Designing a minibinder for a LuxR-related regulator from Yersinia frederiksenii

A phenylalanine juts from a helix near the start of the target, a LuxR C-terminal-related transcriptional regulator from Yersinia frederiksenii. Around it lies a largely nonpolar surface bordered by charged residues. All structures and binding effects here come from computation, not experiment.

Target sequence: MNILILSKCKLTSFSFECIFNEKFNNSTSINKATIKSHSTINALVKEVSDETKLILIDMTLTSHVGLHAFLKELEKHIRVIILCESNTDSLIFPGMFNAVLYKRSSISNITKTISRVCNINHATHDRDISAIPQLTTREREALKLIMSGLNNKQIAKELSINYKTVSYYRRNICRKYSVNSLNAHYLKSRI

Starting binder, 63 residues: MTKKERLEKYAEEFKKNLEKYADKLSESQKPLYAEIIERLADKGNEDKVVKFIKIFDEEYVDA

In silico complex, binder last:
Amino acid sequence: MNILILSKCKLTSFSFECIFNEKFNNSTSINKATIKSHSTINALVKEVSDETKLILIDMTLTSHVGLHAFLKELEKHIRVIILCESNTDSLIFPGMFNAVLYKRSSISNITKTISRVCNINHATHDRDISAIPQLTTREREALKLIMSGLNNKQIAKELSINYKTVSYYRRNICRKYSVNSLNAHYLKSRI
Amino acid sequence: MTKKERLEKYAEEFKKNLEKYADKLSESQKPLYAEIIERLADKGNEDKVVKFIKIFDEEYVDA
């Protein structure tokens, strides 16, 4: 099987190559994994094949140009893990990855997440960003609609809530992620 | 000195450099890199220990 890593940080790439090798290419492994790292989306795309099972994406890239289109077109059986510094990094592409890893996580927790994602039955699993623990269920629902491009009136109708309650959710989400506006964060991430 | 002693020394020196250059790193990079270097040294993987340190020096020390 093939594992791809997208990161502009060479040390991050090397760290995760070591983790993947220890997990999949140890002395007891029957089927060895090929692990390759790339610093650009264009180079990564050329390496995607029928043997590709997992893609790790370091969200600390300075530019996400082309990443949204790549994830949207990616075969659904391919597992996607994003690597984040903070919870706000995971807001960029809702529903386009199978798990979030934080660089602050222990290697034990990283390994457990990798095992869980690789063992998921792809026929029934949606990619999901709702692993951010500090958002309420209603805040996550509102966030998904905000990122889909709905305005406050449309969100209020969809969730059967007051328009002012939508504004309250937006403010709480911004506060929890230490951003001034979800629209400003969203635009920065798409450029 | 033994290979094990040498690798332990490399790992300790690296962790001192992590603290020295901490202002160039995120709060999450320090514990990750410290744990990686310890695991590589414990496994006796000298080639990877040396390569890991070389990459760190190029990115943070020599830049």
């Amino acid at each position: 099987m093939n594992i791809l890593i997208l990161s502009k940080c060479k040390l991050t790439s090397f760290s995760f190559e070591c983790i993947f090798n220890e997990k999949f290419n140890n002395s007891t492994s029957i089927n060895k994994a090929t692990i390759k790292s790339h610093s650009t989306i264009n180079a990564l795309v050329k390496e995607v094949s029928d043997e590709t099972k997992l893609i790790l994406i370091d969200m600390t890239l300075t530019s996400h140009v082309g990443l949204h289109a790549f994830l949207k077109e990616l075969e659904k059986h391919i597992r996607v893990i994003i690597l984040c510094e903070s919870n706000t990094d995971s807001l960029i592409f809702p529903g386009m990855f199978n798990a979030v890893l934080y660089k602050r996580s222990s290697i034990s927790n990283i390994t457990k997440t990798i095992s869980r994602v690789c063992n998921i039955n792809h026929a029934t699993h949606d990619r999901d960003i709702s692993a951010i623990p500090q958002l309420t269920t209603r805040e996550r629902e509102a966030l998904k609609l905000i990122m889909s491009g709905l305005n406050n009136k449309q969100i209020a109708k969809e969730l059967s809530i007051n328009y002012k309650t939508v504004s309250y959710y937006r403010r709480n989400i911004c506060r929890k992620y230490s951003v001034n506006s979800l629209n400003a964060h969203y635009l920065k991430s798409r450029i | 000195m033994t290979k094990k002693e040498r690798l332990e020394k490399y790992a300790e020196e690296f962790k001192k450099n992590l603290e020295k250059y901490a202002d160039k790193l995120s709060e999450s990079q320090k514990p990750l890199y410290a744990e990686i270097i310890e695991r590589l040294a414990d496994k006796g993987n000298e080639d990877k220990v040396v390569k890991f340190i070389k990459i760190f020096d190029e990115e943070y020390v020599d830049a």

That phenylalanine is the target's Phe14, and it lies with Leu11 against the binder's third helix. The binder's second helix runs past the target's Ser15, Ile19, Glu22 and Ile107, with one end near the loops bearing Glu85, Lys103 and Arg104. Each variant is made from, and compared with, the working design, meaning the best so far. Mutations always refer to the binder.

1. What does P31T do in the second helix? It is predicted to strengthen binding. The binder's Pro31 has no steady contact with the target, whereas Thr31 rests against the target's Arg104. Threonine also restores a backbone NH, so the gain may come from the new contact, a more regular helix, or both. P31T enters the working design.

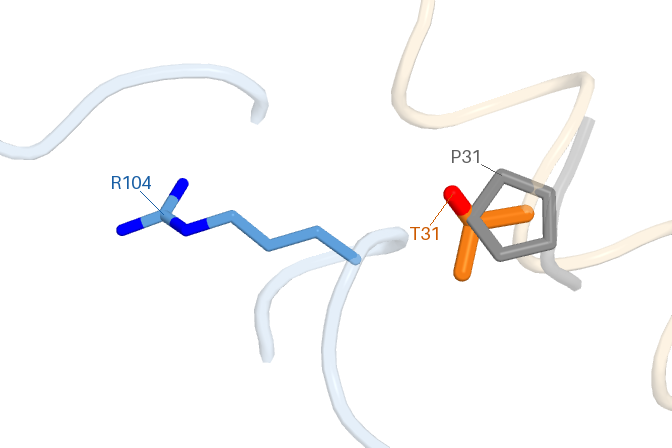
P31T beside the target's Arg104, with the old side chain in gray, the new one in orange and target residues in blue. These views use one predicted model apiece and draw its polar contacts as dashes; a bond that most other predictions lack is treated as absent in the text.

2. How does F52L+F56W, in the third helix, fare? This variant is predicted to bind worse. The binder's Leu52 still meets the target's Leu11 and Phe14, Trp56 still meets Leu11, and the binder's Tyr60 now reaches Leu11 too. Shrinking one side chain while enlarging its neighbor may spoil the fit, but the contacts do not show which is responsible. Both phenylalanines stay.

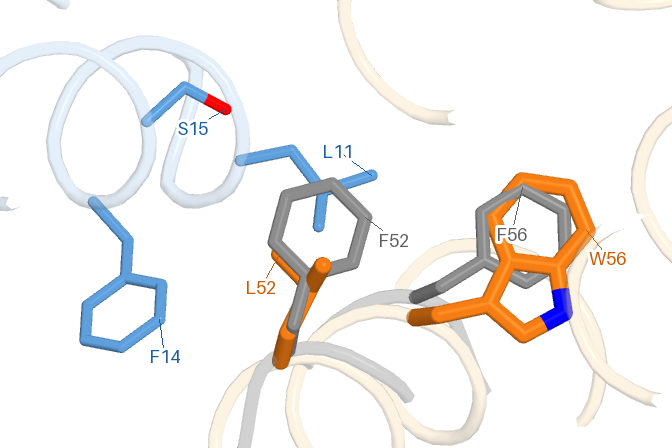
F52L+F56W with the target's Leu11, Phe14 and Ser15.

3. What follows from Y33H in the second helix? The predicted effect is negative. The binder's Tyr33 lies against the target's Leu11 and hydrogen-bonds to Thr12, while His33 keeps only the Leu11 contact. Beyond losing that bond, the smaller, more polar ring is probably a poorer cover for a leucine. Tyr33 is retained.

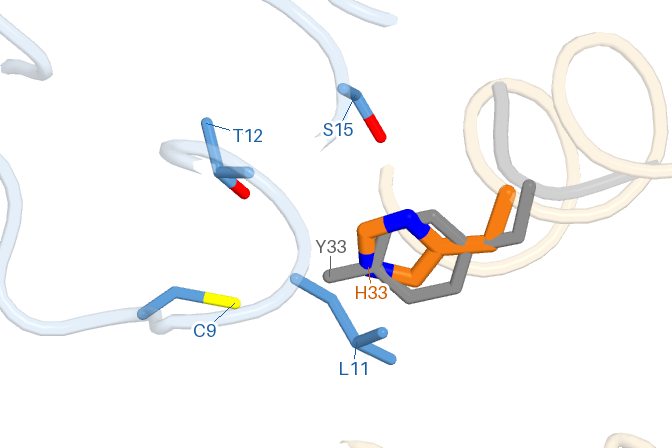
Y33H with the target's Cys9, Leu11, Thr12 and Ser15.

4. Does adding a hydroxyl through F52Y matter? Predicted binding is essentially unchanged. The binder's Tyr52 keeps the ring's contacts with the target's Leu11 and Phe14 and adds a hydrogen bond to Ser15. Meanwhile, the bond from the binder's Tyr33 to the target's Thr12 disappears, so gain and loss may cancel. The working design keeps Phe52.

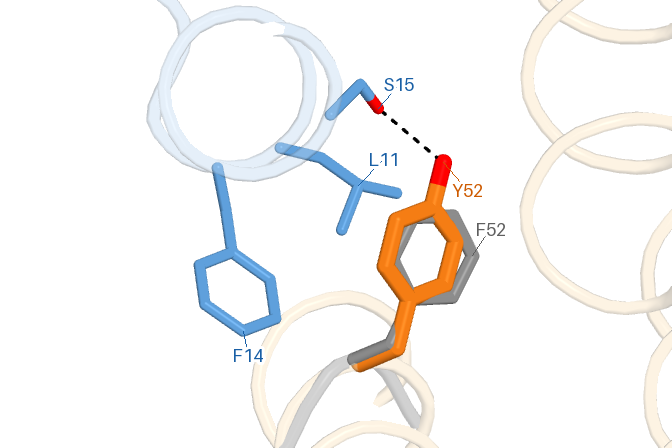
F52Y with the target's Leu11, Phe14 and Ser15.

5. What happens with L32I+I55L, one isomer swap in each contacting helix? The pair is predicted to weaken binding greatly. The binder's Leu55 meets the target's Lys10, Leu11 and Phe14, as Ile55 does. Its Leu32 only grazes the target's Ser15, Phe16, Lys103 and Ile110, whereas Ile32 settles against Ile107. Nearby, the binder's Ser28 loses the target's Glu85 and Lys103, and Tyr33 loses its hydrogen bond. Altered branching may shift the second helix, though neither mutation can be singled out. Both are dropped.

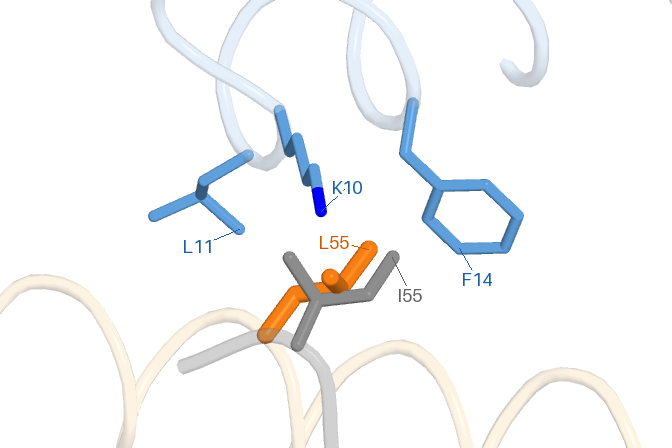
I55L with the target's Lys10, Leu11 and Phe14.

6. And L32R by itself? It is predicted to bind much worse. The binder's Arg32 gains hydrogen bonds to the target's backbone at Lys103 and Ser105 and touches Ile107. However, the binder's Ser28 gives up the target's Glu85 and Lys103 for a bond to the Arg104 backbone, and Tyr33 again loses its bond. The long, charged side chain seems to displace its neighbors from a fit that leucine allows. Leu32 remains.

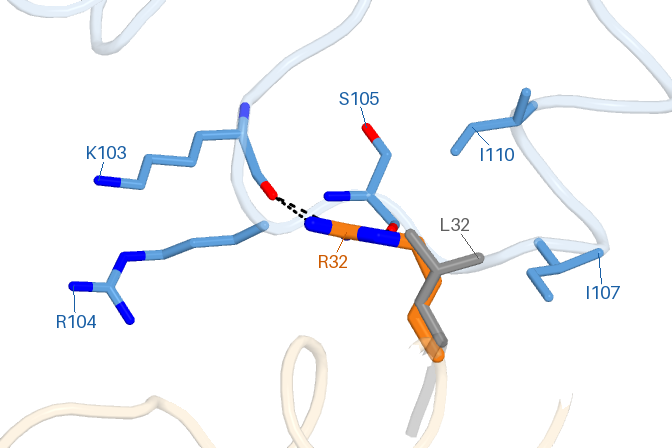
L32R with the target's Lys103, Arg104, Ser105, Ile107 and Ile110, the old binder laid onto the new pose.

7. What is the effect of F56I? The predicted effect is strongly negative. The binder's Phe56 sits against the target's Leu11, which the shorter Ile56 hardly reaches. Farther away, the binder's Ile36 loses the target's Ile19. Being nonpolar is apparently not enough here, and the ring's reach and shape probably count too. Phe56 is kept.

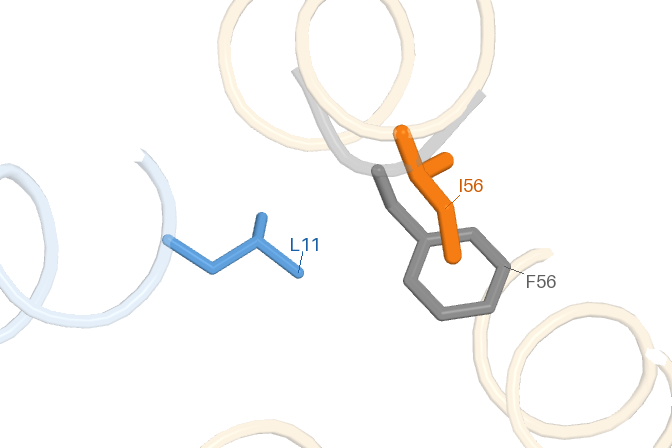
F56I beside the target's Leu11.

8. How does R39K+K51Y compare? Predicted binding is far worse. The binder's Lys39 preserves Arg39's salt bridge to the target's Glu22 and its contact with Ile107, though it packs less against Glu22. Tyr51 lies on the target's Phe14, as Lys51 does. Such similar contacts explain little of so large a loss, and this variant alone cannot apportion it. Neither mutation is adopted.

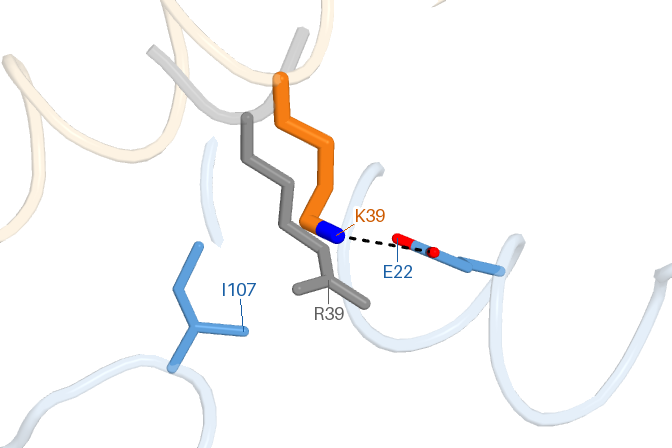
R39K with the target's Glu22 and Ile107.

9. What comes of trimming two side chains with L32A+K48A? The variant is predicted to bind much worse. The binder's Ala48 still touches the target's Phe14, but Ala32 merely brushes Lys103. The binder also loses the contacts of Ser28 with the target's Lys103 and Ile36 with Ile19, along with Tyr33's hydrogen bond. Leucine may fill space that steadies the second helix, although K48A could contribute to the loss. The working design stands.

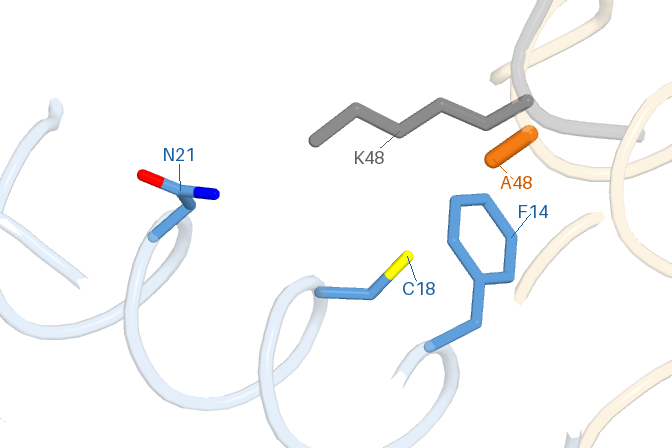
K48A with the target's Phe14, Cys18 and Asn21.

10. Where does S28Y+K51E lead? It is predicted to weaken binding. The binder's Tyr28 lies against the target's Leu83 and Lys103, giving up serine's hydrogen bond to Glu85 and its contact with Arg104. Glu51 stays on the target's Phe14 with its charge reversed. Either the lost bond or the new charge could be the cost, and both mutations are set aside.

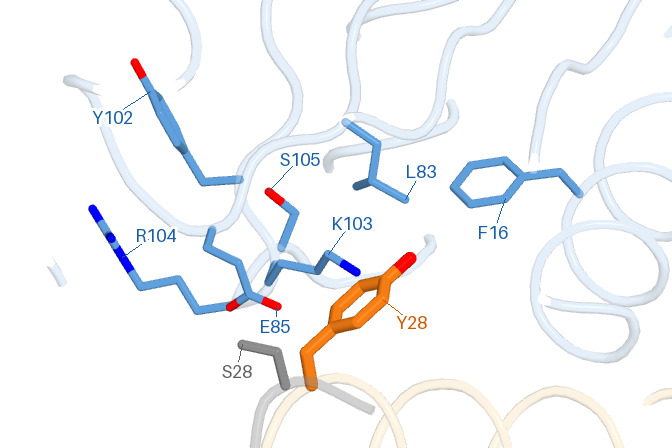
S28Y with the target's Leu83, Glu85, Lys103, Arg104 and their neighbors.

11. What does R39K do alone? The predicted effect is negative. The binder's Lys39 again keeps the salt bridge to the target's Glu22 and the contact with Ile107, but packs less on Glu22. Arginine's broad guanidinium group may pair better with the carboxylate. The loss is smaller than in variant 8, suggesting that K51Y adds a cost there. Arg39 stays.

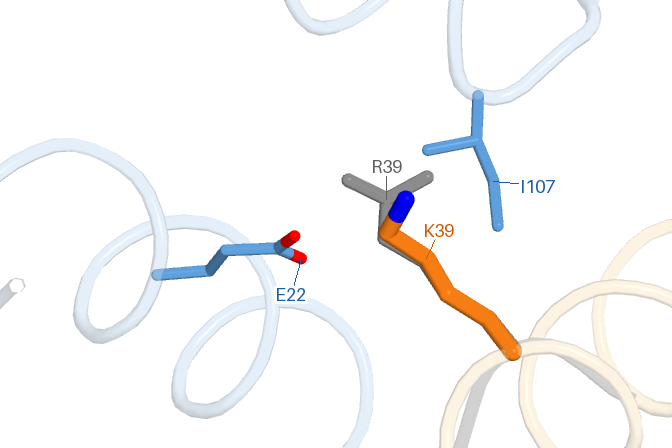
R39K, as a single mutation, with the target's Glu22 and Ile107.

12. How does K51W fare in the third helix? It is predicted to weaken binding sharply. The binder's Trp51 touches the target's Phe14, but Ile55 loses that ring, Leu40 loses the target's Cys18, and Tyr33 loses its hydrogen bond. Together with variant 8, this suggests that a bulky ring at position 51 disturbs packing that a slender lysine permits. Lys51 is retained.

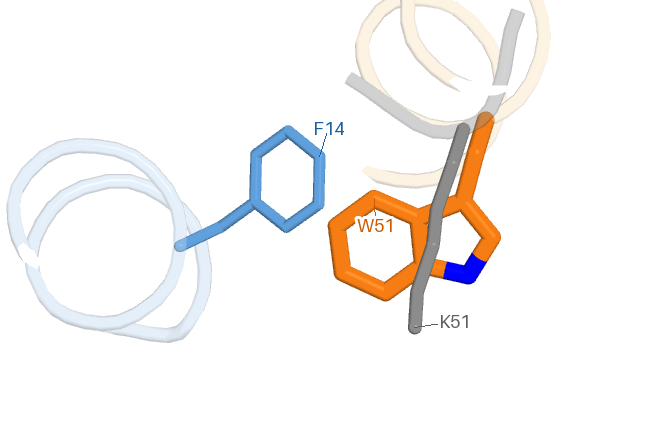
K51W beside the target's Phe14.

13. What about S26D+I36F, in a loop and the second helix? This pair is predicted to bind far worse. The binder's Ser26 hydrogen-bonds to the target's Glu85, whereas Asp26 makes no steady contact, perhaps because like charges repel. Phe36 meets the target's Ser15, Ile19 and Ile107, as Ile36 does, but with more bulk. The binder's Ser28 also loses the target's Glu85 and Lys103. Repulsion and crowding are both plausible, and neither mutation is kept.

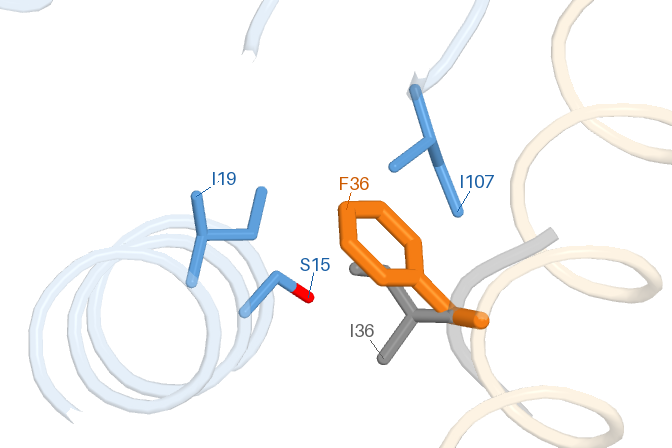
I36F with the target's Ser15, Ile19 and Ile107.

14. What does Q29W do early in the second helix? The variant is predicted to bind worse. The binder's Gln29 only skims the target's Cys9 and Lys103. Trp29 presses against Lys103, but the neighboring Ser28 loses its hydrogen bond to the target's Glu85. A large ring seems ill suited to this charged corner, so it is not carried forward.

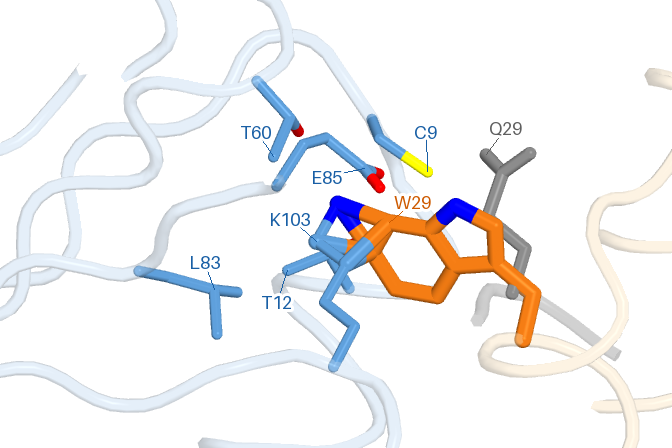
Q29W with the target's Cys9, Thr12, Glu85, Lys103 and nearby residues.

15. And Q29N at the same position? The predicted effect is positive. The binder's Asn29 hydrogen-bonds to the target's Lys103, and Leu32 now rests on the target's Phe16. The shorter amide may let the helix seat more closely. The binder's Tyr33 loses its bond to the target's Thr12, so that bond appears dispensable. Q29N joins P31T in the working design.

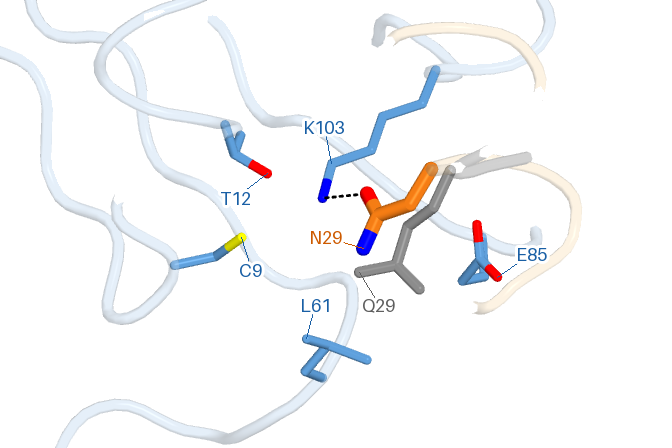
Q29N with the target's Cys9, Thr12, Leu61, Glu85 and Lys103.

16. What results from E35N+K48N? The variant is predicted to bind better. The binder's Asn35 stays against the target's Ile107 but lacks glutamate's hydrogen bond to its backbone. Asn48 keeps the target's Phe14 and adds Cys18, while the binder's Arg39 packs less on the target's Glu22. Compact, neutral side chains may suit these nonpolar neighbors, though the gain belongs to the pair. Both are carried forward.

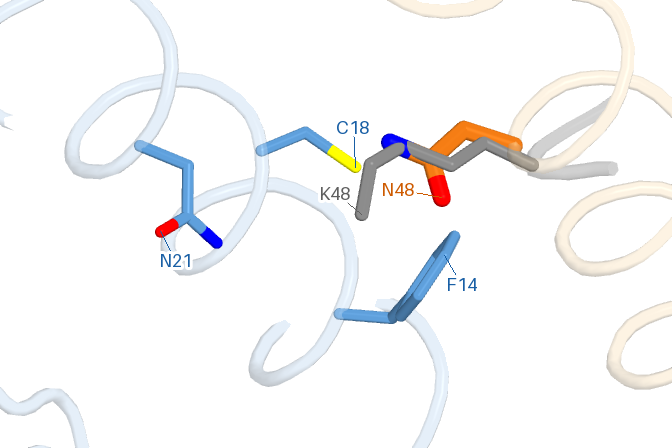
K48N with the target's Phe14, Cys18 and Asn21.

The best design overall carries Q29N+P31T+E35N+K48N. It is predicted to bind far better than the starting binder, and its interface is modelled with confidence.

Final binder: MTKKERLEKYAEEFKKNLEKYADKLSESNKTLYANIIERLADKGNEDNVVKFIKIFDEEYVDA

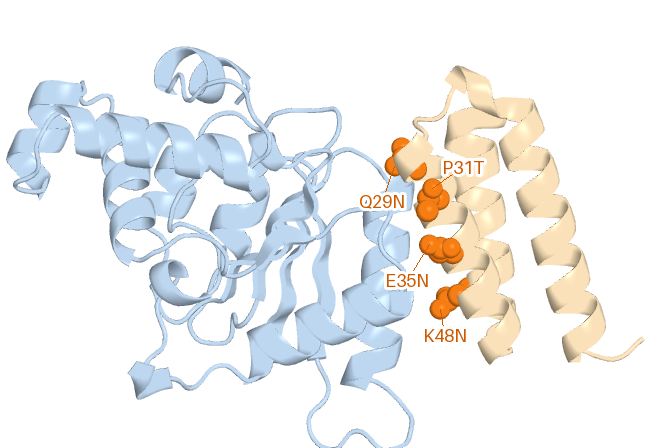
The final complex, with the target in pale blue, the binder in pale orange and side chains that differ from the start as orange spheres.

The predictions favor a close-fitting nonpolar center. The binder's Tyr33, Phe52, Ile55 and Phe56 cover the target's Leu11, with Phe52 and Ile55 also meeting Phe14, and tyrosine is tolerated at position 52. The binder's Leu32, Ile36 and Leu40 extend this layer across the target's Phe16, Ile19, Ile107 and Cys18.

Around it, they favor small polar side chains on the binder: Ser28 for the target's Glu85, Asn29 for Lys103, Thr31 for Arg104, and Asn35 and Asn48, as a pair, for Ile107, Phe14 and Cys18. Arginine is preferred to lysine at binder position 39, where it shares the target's Glu22 with the binder's Lys43. The binder's Glu59 forms another salt bridge, to the target's Lys10.

The predictions argue against bulky rings at binder positions 29 and 51, smaller replacements for the rings at 33 and 56, and replacing Leu32, particularly with arginine. They also discourage adding a hydrogen bond that unsettles the fit around it.